Scientist: The target is a PH domain-containing protein from Caenorhabditis elegans, possibly just one domain of it: MLTFEFNNKESRFADLGEARDWLEKLEEEIALIMGMQEHCSRPTLTPKESAKNKAVVNYSAATLATLQRKKSEFEIFLKNAEDTLATVSSP

The starting binder is a nanobody, numbered sequentially along its chain: QVQLVESGGGLVQAGGSLRLSCAASGFTSSEFFMRWYRQAPGKEREWVAAILSGGGSPYYADSVKGRFTISRDNAKNTVYLQMNSLKPEDTAVYYCNVFTIDPNDNIDSYWGQGTQVTVSA

Here is the predicted structure of the unmutated complex.
Amino acid sequence: MLTFEFNNKESRFADLGEARDWLEKLEEEIALIMGMQEHCSRPTLTPKESAKNKAVVNYSAATLATLQRKKSEFEIFLKNAEDTLATVSSP
Amino acid sequence: QVQLVESGGGLVQAGGSLRLSCAASGFTSSEFFMRWYRQAPGKEREWVAAILSGGGSPYYADSVKGRFTISRDNAKNTVYLQMNSLKPEDTAVYYCNVFTIDPNDNIDSYWGQGTQVTVSA
Repeated sequence: MLTFEFNNKESRFADLGEARDWLEKLEEEIALIMGMQEHCSRPTLTPKESAKNKAVVNYSAATLATLQRKKSEFEIFLKNAEDTLATVSSP
Repeated sequence: QVQLVESGGGLVQAGGSLRLSCAASGFTSSEFFMRWYRQAPGKEREWVAAILSGGGSPYYADSVKGRFTISRDNAKNTVYLQMNSLKPEDTAVYYCNVFTIDPNDNIDSYWGQGTQVTVSA
């Protein structure tokens, strides 16, 4: 049982495989939000679209900041868990 | 309590159209992403479309661009997915999703129960 905490919320994983799968899903989420941000950063034909797209860009930026911090902390957690299990598994 | 309820799925022949709806309730966040995902049998769930609750340019997966349109009803917490020119490859359970960040920088994601879309050749 592996336990990760972020912003006072706990996530539990049965093994390293489950934890690695979760990281892949987090990376996919980051890529989606980055794609939305890039899409809405492109020039538009109308002032209405430009104003609403700036709101999307700003919300995406805040969301990405949190997700990227979570990813960085999770990568440290995962590395520590890998090192611990490698030590226990050595004869 | 956050609830998302999808509707509008069904059986349709290739080239046909369907319109999915997702009614959302119980949110405390002022701004959130409204998204559609789908999952075909034996495959992982995949993203289809997204829009911010306040509007802005919709964002689509390449496989559905020009065929699907995500929209929202300003008077209701409802998001729609208009699906045109349907192909057998679009057969899947379609899920509504809300994705938000709360004031404490927590990421929350909410899912509906799904609605089946089946496209026959």

How does it sit?

Colleague: It lies against a helical surface. The structures are models, and every verdict on binding is a prediction drawn from them. The binder's Phe33 in CDR1, Leu52 and Tyr59 in CDR2, and Phe99, Ile101 and Ile107 in CDR3 cover a largely nonpolar stretch that includes the target's Ile33, Met36, Val56, Tyr59 and Leu67. The binder's Arg35, Asp105 and Asp108 form salt bridges with the target's Glu29, Arg69 and Lys9, respectively. Each round is compared with the template, the best design so far.

Scientist: The first replacement is F33W in CDR1, where phenylalanine rests on the target's Ile33, Met36 and Tyr59. What happens?

Colleague: It is predicted to be harmless, but no gain, so the template stays. Tryptophan keeps those contacts and adds the target's Val56 and Ser60. There seems to be room for a larger ring, without a reward for it.

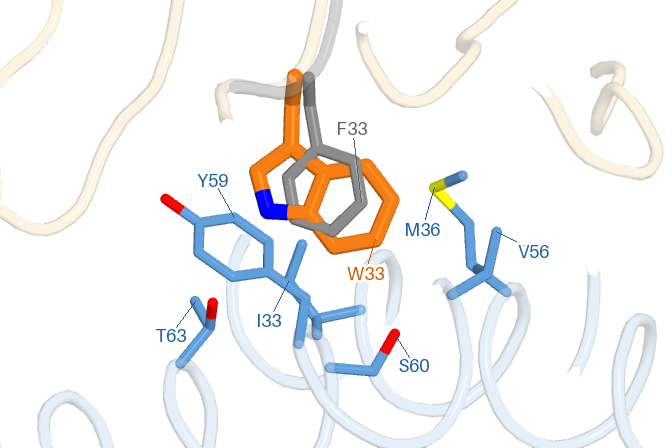
F33W beside the target's Ile33, Met36 and Tyr59, with the old side chain gray, the new one orange and target residues blue. Throughout, dashed lines are the polar contacts of just the one model drawn; the text goes by what most predictions agree on, which may be fewer bonds.

Scientist: What about I101T in CDR3? Isoleucine lies against the target's Tyr59 and Thr66, and its backbone hydrogen-bonds to that tyrosine.

Colleague: That is expected to reduce affinity sharply, and no reliable binding arrangement emerges. Threonine is smaller and more polar, so it probably gives up useful nonpolar packing.

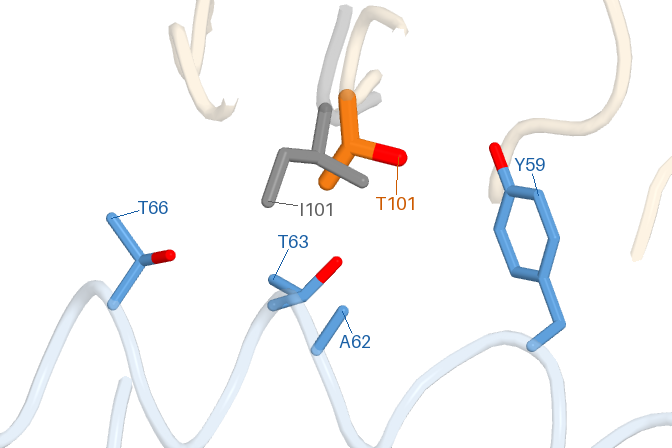
I101T with the target's Tyr59, Thr63 and Thr66.

Scientist: N104F and D105S come together in CDR3. Asn104 grazes the target's Asn7, while Asp105 has a backbone hydrogen bond to Asn7 and the salt bridge to Arg69.

Colleague: The predicted effect is negative. Phe104 finds no stable partner. Ser105 keeps the backbone bond but offers Arg69 only a hydrogen bond. Losing the charge pair may be the cost, though an exposed phenylalanine could contribute.

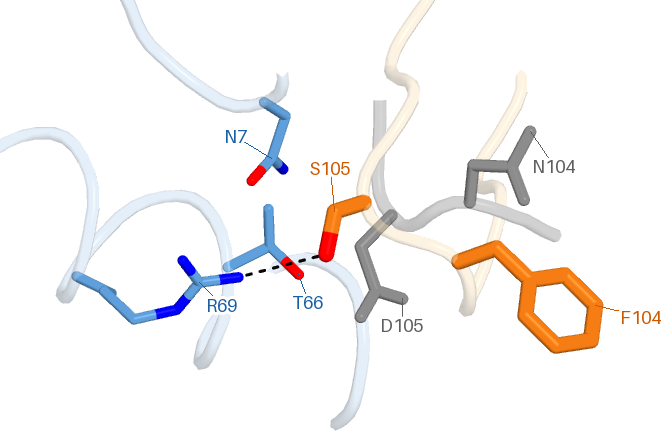
N104F and D105S near the target's Asn7, Thr66 and Arg69.

Scientist: And F33I with G56D? Phe33 covers the target's Ile33, Met36 and Tyr59, and Gly56 in CDR2 skims its Lys52, Asn53 and Val56.

Colleague: The pair is predicted to be very harmful, leaving the binder's position uncertain. Isoleucine may cover less than a ring does, or aspartate may crowd the loop; the two effects can't be separated.

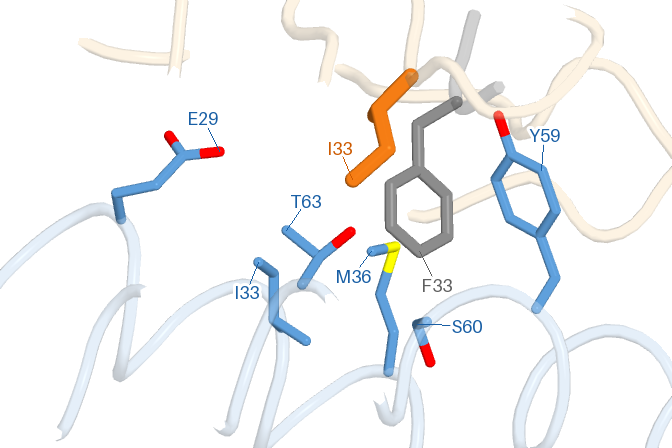
F33I among the target's Ile33, Met36 and Tyr59.

Scientist: In CDR2, how do G54V and S57W fare? Gly54 just brushes the target's Lys52, and Ser57 hydrogen-bonds to its Asn53 through both backbone and side chain.

Colleague: Together they are expected to reduce affinity greatly, with no dependable fit. Tryptophan removes the serine hydroxyl and adds considerable bulk, a plausible cause, but valine may share the blame.

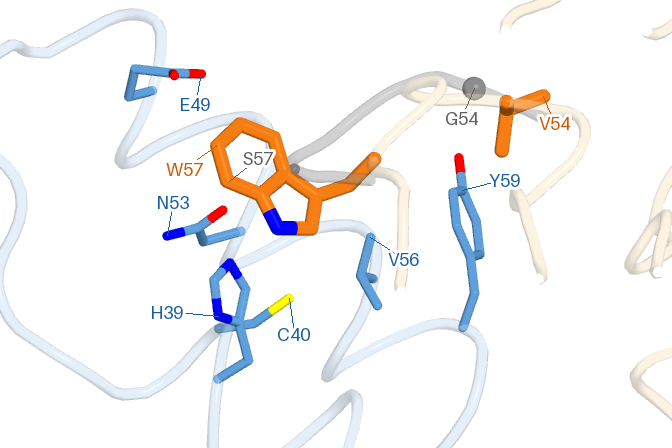
G54V and S57W with the target's His39, Asn53 and Val56.

Scientist: Take G54D alone, at that same glycine near the target's Lys52.

Colleague: The predicted effect is strongly negative, and the binder finds no clear placement. An acid near a lysine might look attractive, but proximity doesn't guarantee a salt bridge. The glycine's faint contact doesn't explain the loss.

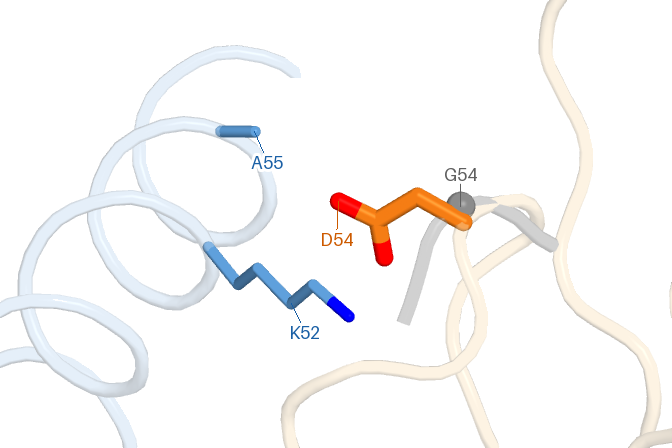
G54D laid onto the template's pose, near the target's Lys52 and Ala55.

Scientist: L52Q changes the CDR2 leucine that sits on the target's Val56 and Tyr59. What is the forecast?

Colleague: It is predicted to be very harmful, with no trustworthy complex. A polar amide is probably a poor partner for a valine and an aromatic ring.

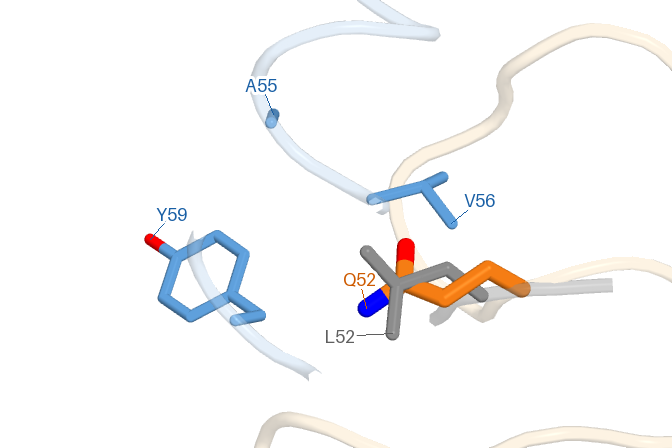
L52Q facing the target's Ala55, Val56 and Tyr59.

Scientist: What of G55M, at a CDR2 glycine in light contact with the target's Lys52 and Val56?

Colleague: Methionine is expected to reduce affinity steeply, and the docking becomes uncertain. The loop may lack room for a long side chain there, or rely on backbone angles that suit glycine.

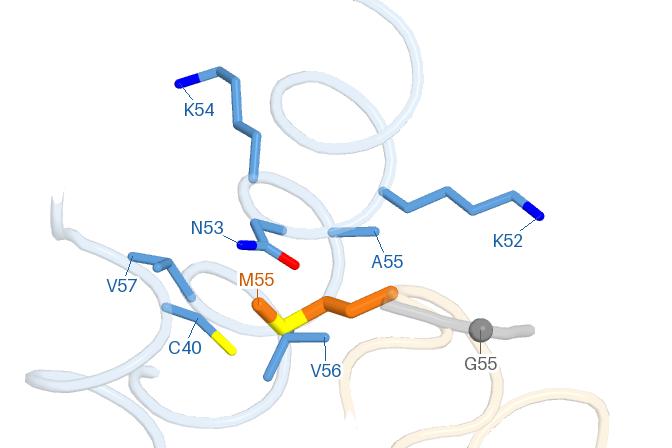
G55M laid onto the template's pose, by the target's Lys52, Asn53 and Val56.

Scientist: Y59F is paired with N104Q. The binder's Tyr59 lies over the target's Leu32, Gly35, Met36 and His39, while Asn104 hardly reaches Asn7.

Colleague: The predicted effect is strongly negative, without a convincing arrangement. Both changes look conservative: one removes a hydroxyl, the other adds a methylene. The old contacts don't reveal which matters.

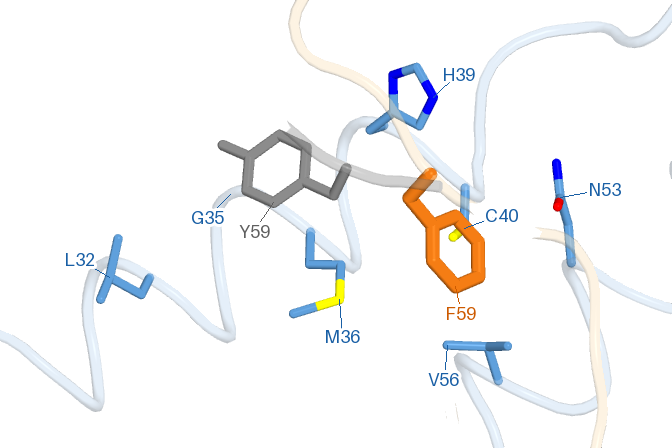
Y59F against the target's Leu32, Gly35, Met36 and His39.

Scientist: Then G56Y, at the glycine skimming the target's Lys52, Asn53 and Val56?

Colleague: It is predicted to be very harmful, and no secure fit appears. Both designs that alter Gly56 fare badly, which suggests tight space or a need for glycine's flexibility.

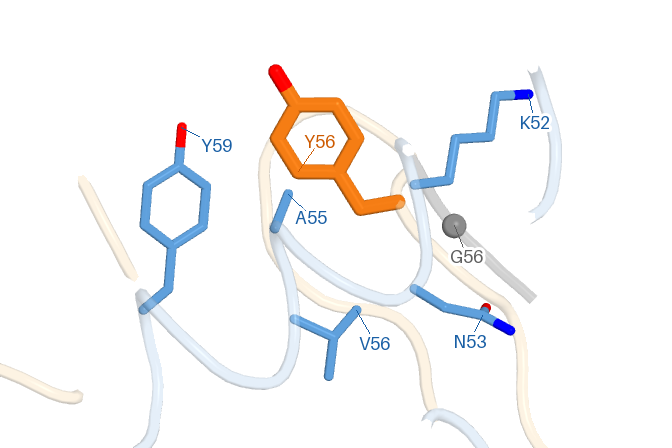
G56Y near the target's Lys52, Asn53 and Val56.

Scientist: Consider G55Y with F99Y. Gly55 brushes the target's Lys52 and Val56, and Phe99 in CDR3 presses against its Glu29, Thr63 and Leu67.

Colleague: These are expected to reduce affinity severely, leaving the complex ill defined. Bulk at binder position 55 could be enough, as with methionine, so the added hydroxyl at 99 can't be judged.

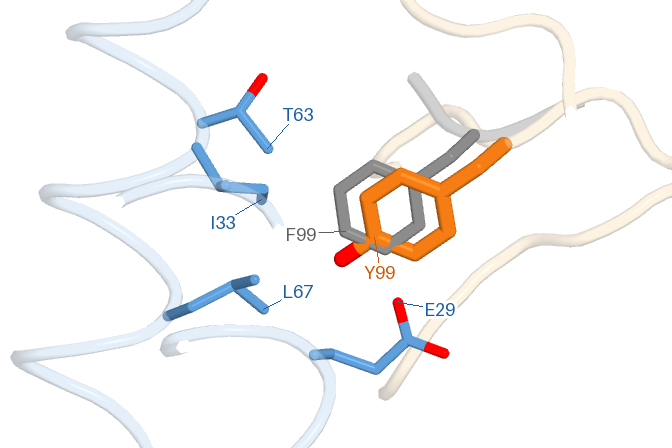
F99Y among the target's Glu29, Ile33, Thr63 and Leu67.

Scientist: S53E alters a CDR2 serine with no consistent target contact. How does it do?

Colleague: The predicted effect is strongly negative, and the binder has no settled position. Contacts don't account for it; perhaps the serine helps shape the loop.

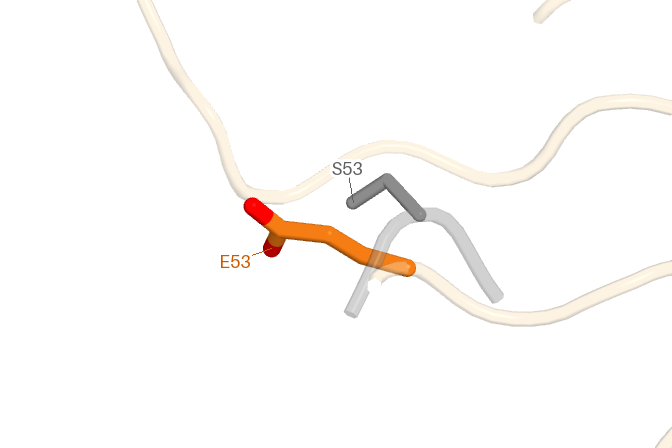
S53E laid onto the template's pose, with no target residue close enough to draw.

Scientist: And L52P, again at the leucine on the target's Val56 and Tyr59?

Colleague: Proline is predicted to be very harmful, with no credible placement. It has less reach and constrains the backbone, so both packing and loop shape may suffer.

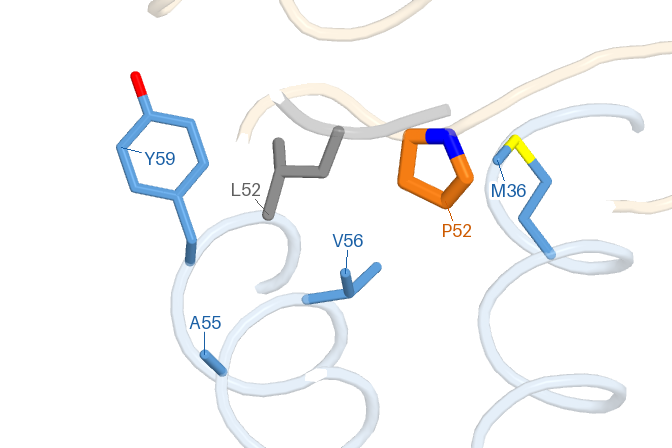
L52P with the target's Met36, Val56 and Tyr59.

Scientist: F32L is in CDR1, where phenylalanine only grazes the target's Tyr59. What follows?

Colleague: Leucine is expected to reduce affinity markedly, and no firm arrangement emerges. So slight a contact doesn't explain that, and the cause may lie within the binder.

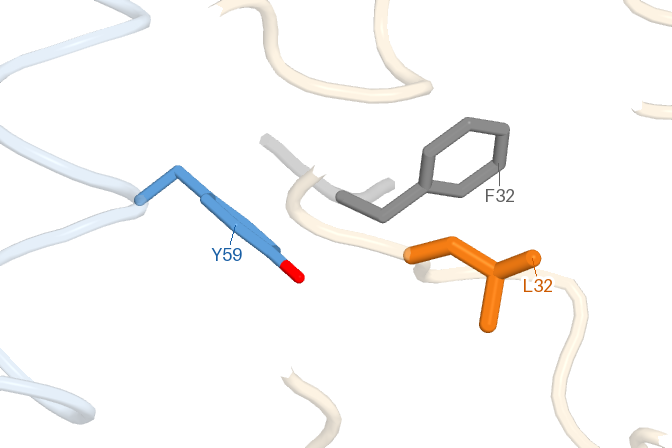
F32L beside the target's Tyr59.

Scientist: Now E31K in CDR1 with T100R in CDR3. Glu31 leans on the target's Tyr59 and bonds to it through the backbone, and Thr100 hydrogen-bonds to the same tyrosine.

Colleague: The pair is expected to enhance affinity, and both enter the template. Lys31 keeps the glutamate's contacts, while Arg100 loses the hydrogen bond and scarcely meets the tyrosine. The contacts don't explain the gain. Added positive charge might suit this acid-rich target, but neither replacement can be credited alone.

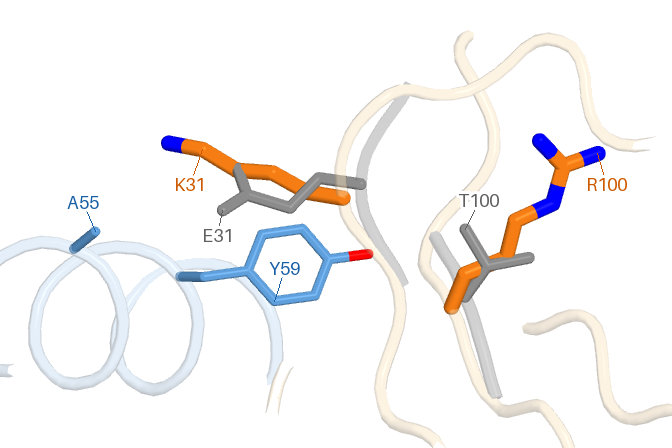
E31K and T100R near the target's Ala55 and Tyr59.

Scientist: On that template, what about G54Y with D102E? Gly54 brushes the target's Lys52, and Asp102 in CDR3 brushes its Lys9.

Colleague: The predicted effect is strongly negative, with no reliable fit. A rigid ring or a longer acid could disturb either loop, but these marginal contacts can't settle it.

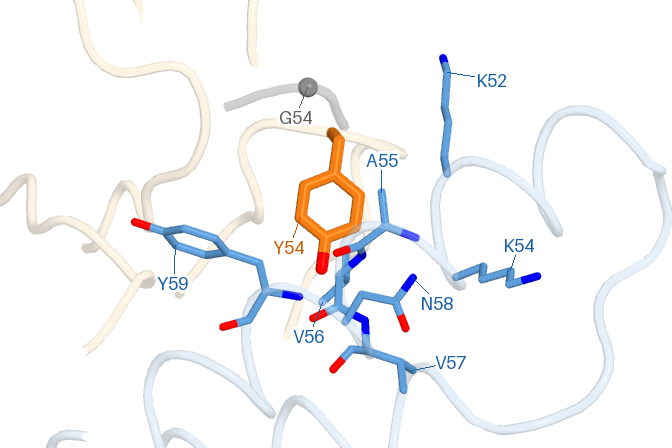
G54Y laid onto the template's pose, near the target's Lys52, Ala55 and Val56.

Scientist: And G54L alone, at that glycine by the target's Lys52?

Colleague: It is predicted to be helpful, and joins the template. Leucine itself still only skims Lys52; the contact changes are elsewhere. The binder's Asp105 gains a backbone hydrogen bond to the target's Lys70, and Ile107 packs against that lysine. An unfavorable approach between the binder's Glu44 and the target's Glu28 disappears, as do the backbone bonds from Ile101 to the target's Tyr59 and from Asp105 to its Asn7. The binder may sit a little differently, though why leucine alone among the residues tried here helps is unclear.

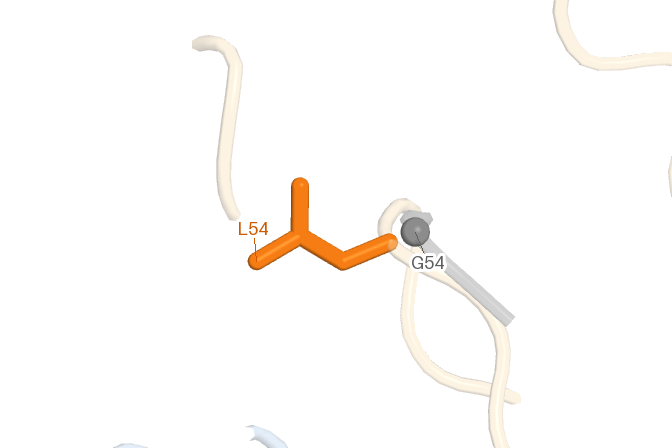
G54L, with no target residue close enough to draw.

Scientist: How about F32Y with P58N? Phe32 grazes the target's Tyr59, and the backbone of Pro58 in CDR2 hydrogen-bonds to its His39.

Colleague: They are expected to reduce affinity greatly, and the placement becomes doubtful. Proline may hold the backbone ready for that bond, although the tyrosine could also be responsible.

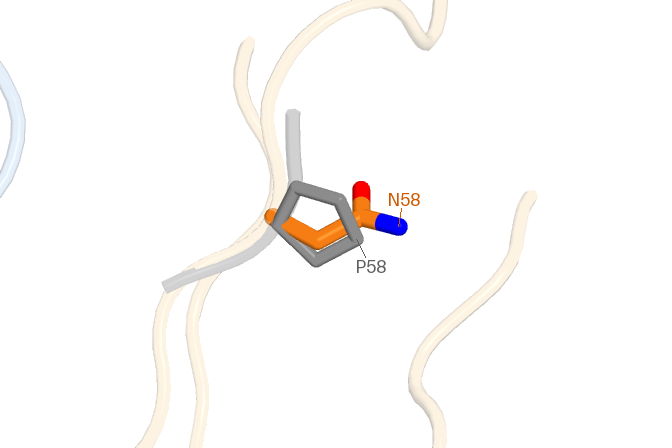
P58N laid onto the template's pose, with no target residue close enough to draw.

Scientist: Then F32E with L52Y? Phe32 has that faint contact with the target's Tyr59, and Leu52 rests on its Val56 and Tyr59.

Colleague: The predicted effect is neutral, so neither is kept. Glu32 remains marginal. Tyr52 keeps the leucine's contacts and adds the target's Ala55, while the binder's Phe33 picks up its Ser60. A ring apparently can do the leucine's job, and position 32 need not be aromatic in this combination.

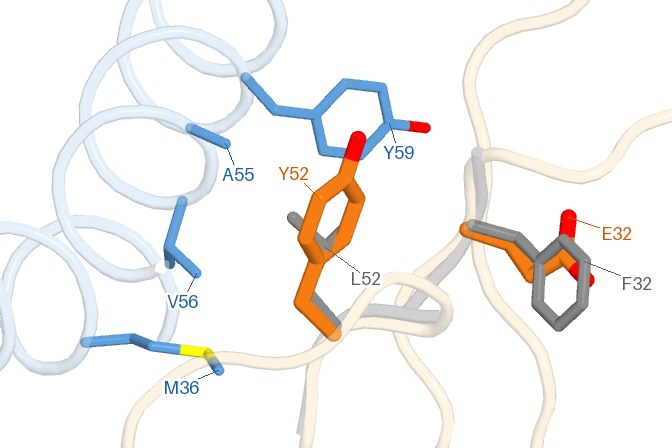
F32E and L52Y with the target's Ala55, Val56 and Tyr59.

Scientist: Which design comes out best overall?

Colleague: The one carrying E31K, T100R and G54L: QVQLVESGGGLVQAGGSLRLSCAASGFTSSKFFMRWYRQAPGKEREWVAAILSLGGSPYYADSVKGRFTISRDNAKNTVYLQMNSLKPEDTAVYYCNVFRIDPNDNIDSYWGQGTQVTVSA

It is predicted to bind better than the start, with moderate confidence in the modelled interface.

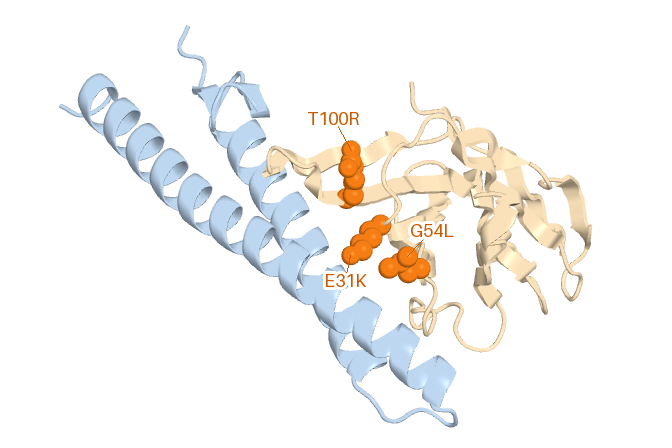
The whole final complex, with the target pale blue, the binder pale orange and the side chains that differ from the start as orange spheres.

Scientist: So what does this target want from a binder?

Colleague: The predictions favor nonpolar cover over the target's Ile33, Met36, Val56, Tyr59, Thr63 and Leu67. On the binder, that means an aromatic ring at 33, leucine or possibly tyrosine at 52, and isoleucine at 101, with Tyr59, Phe99 and Ile107 completing the surface.

Around it, the favored design keeps the binder's Arg35 paired with the target's Glu29, Asp105 with Arg69, Ser57 with Asn53, and the Pro58 backbone with His39, though none of these is tested alone. The predictions also favor Lys31 and Arg100 together, and leucine at 54.

They argue against glutamine or proline at binder position 52, threonine at 101, leucine at 32, an acid at 53 or 54, and bulky replacements for Gly55 or Gly56. Even CDR2 residues that hardly meet the target can carry a large predicted cost when changed.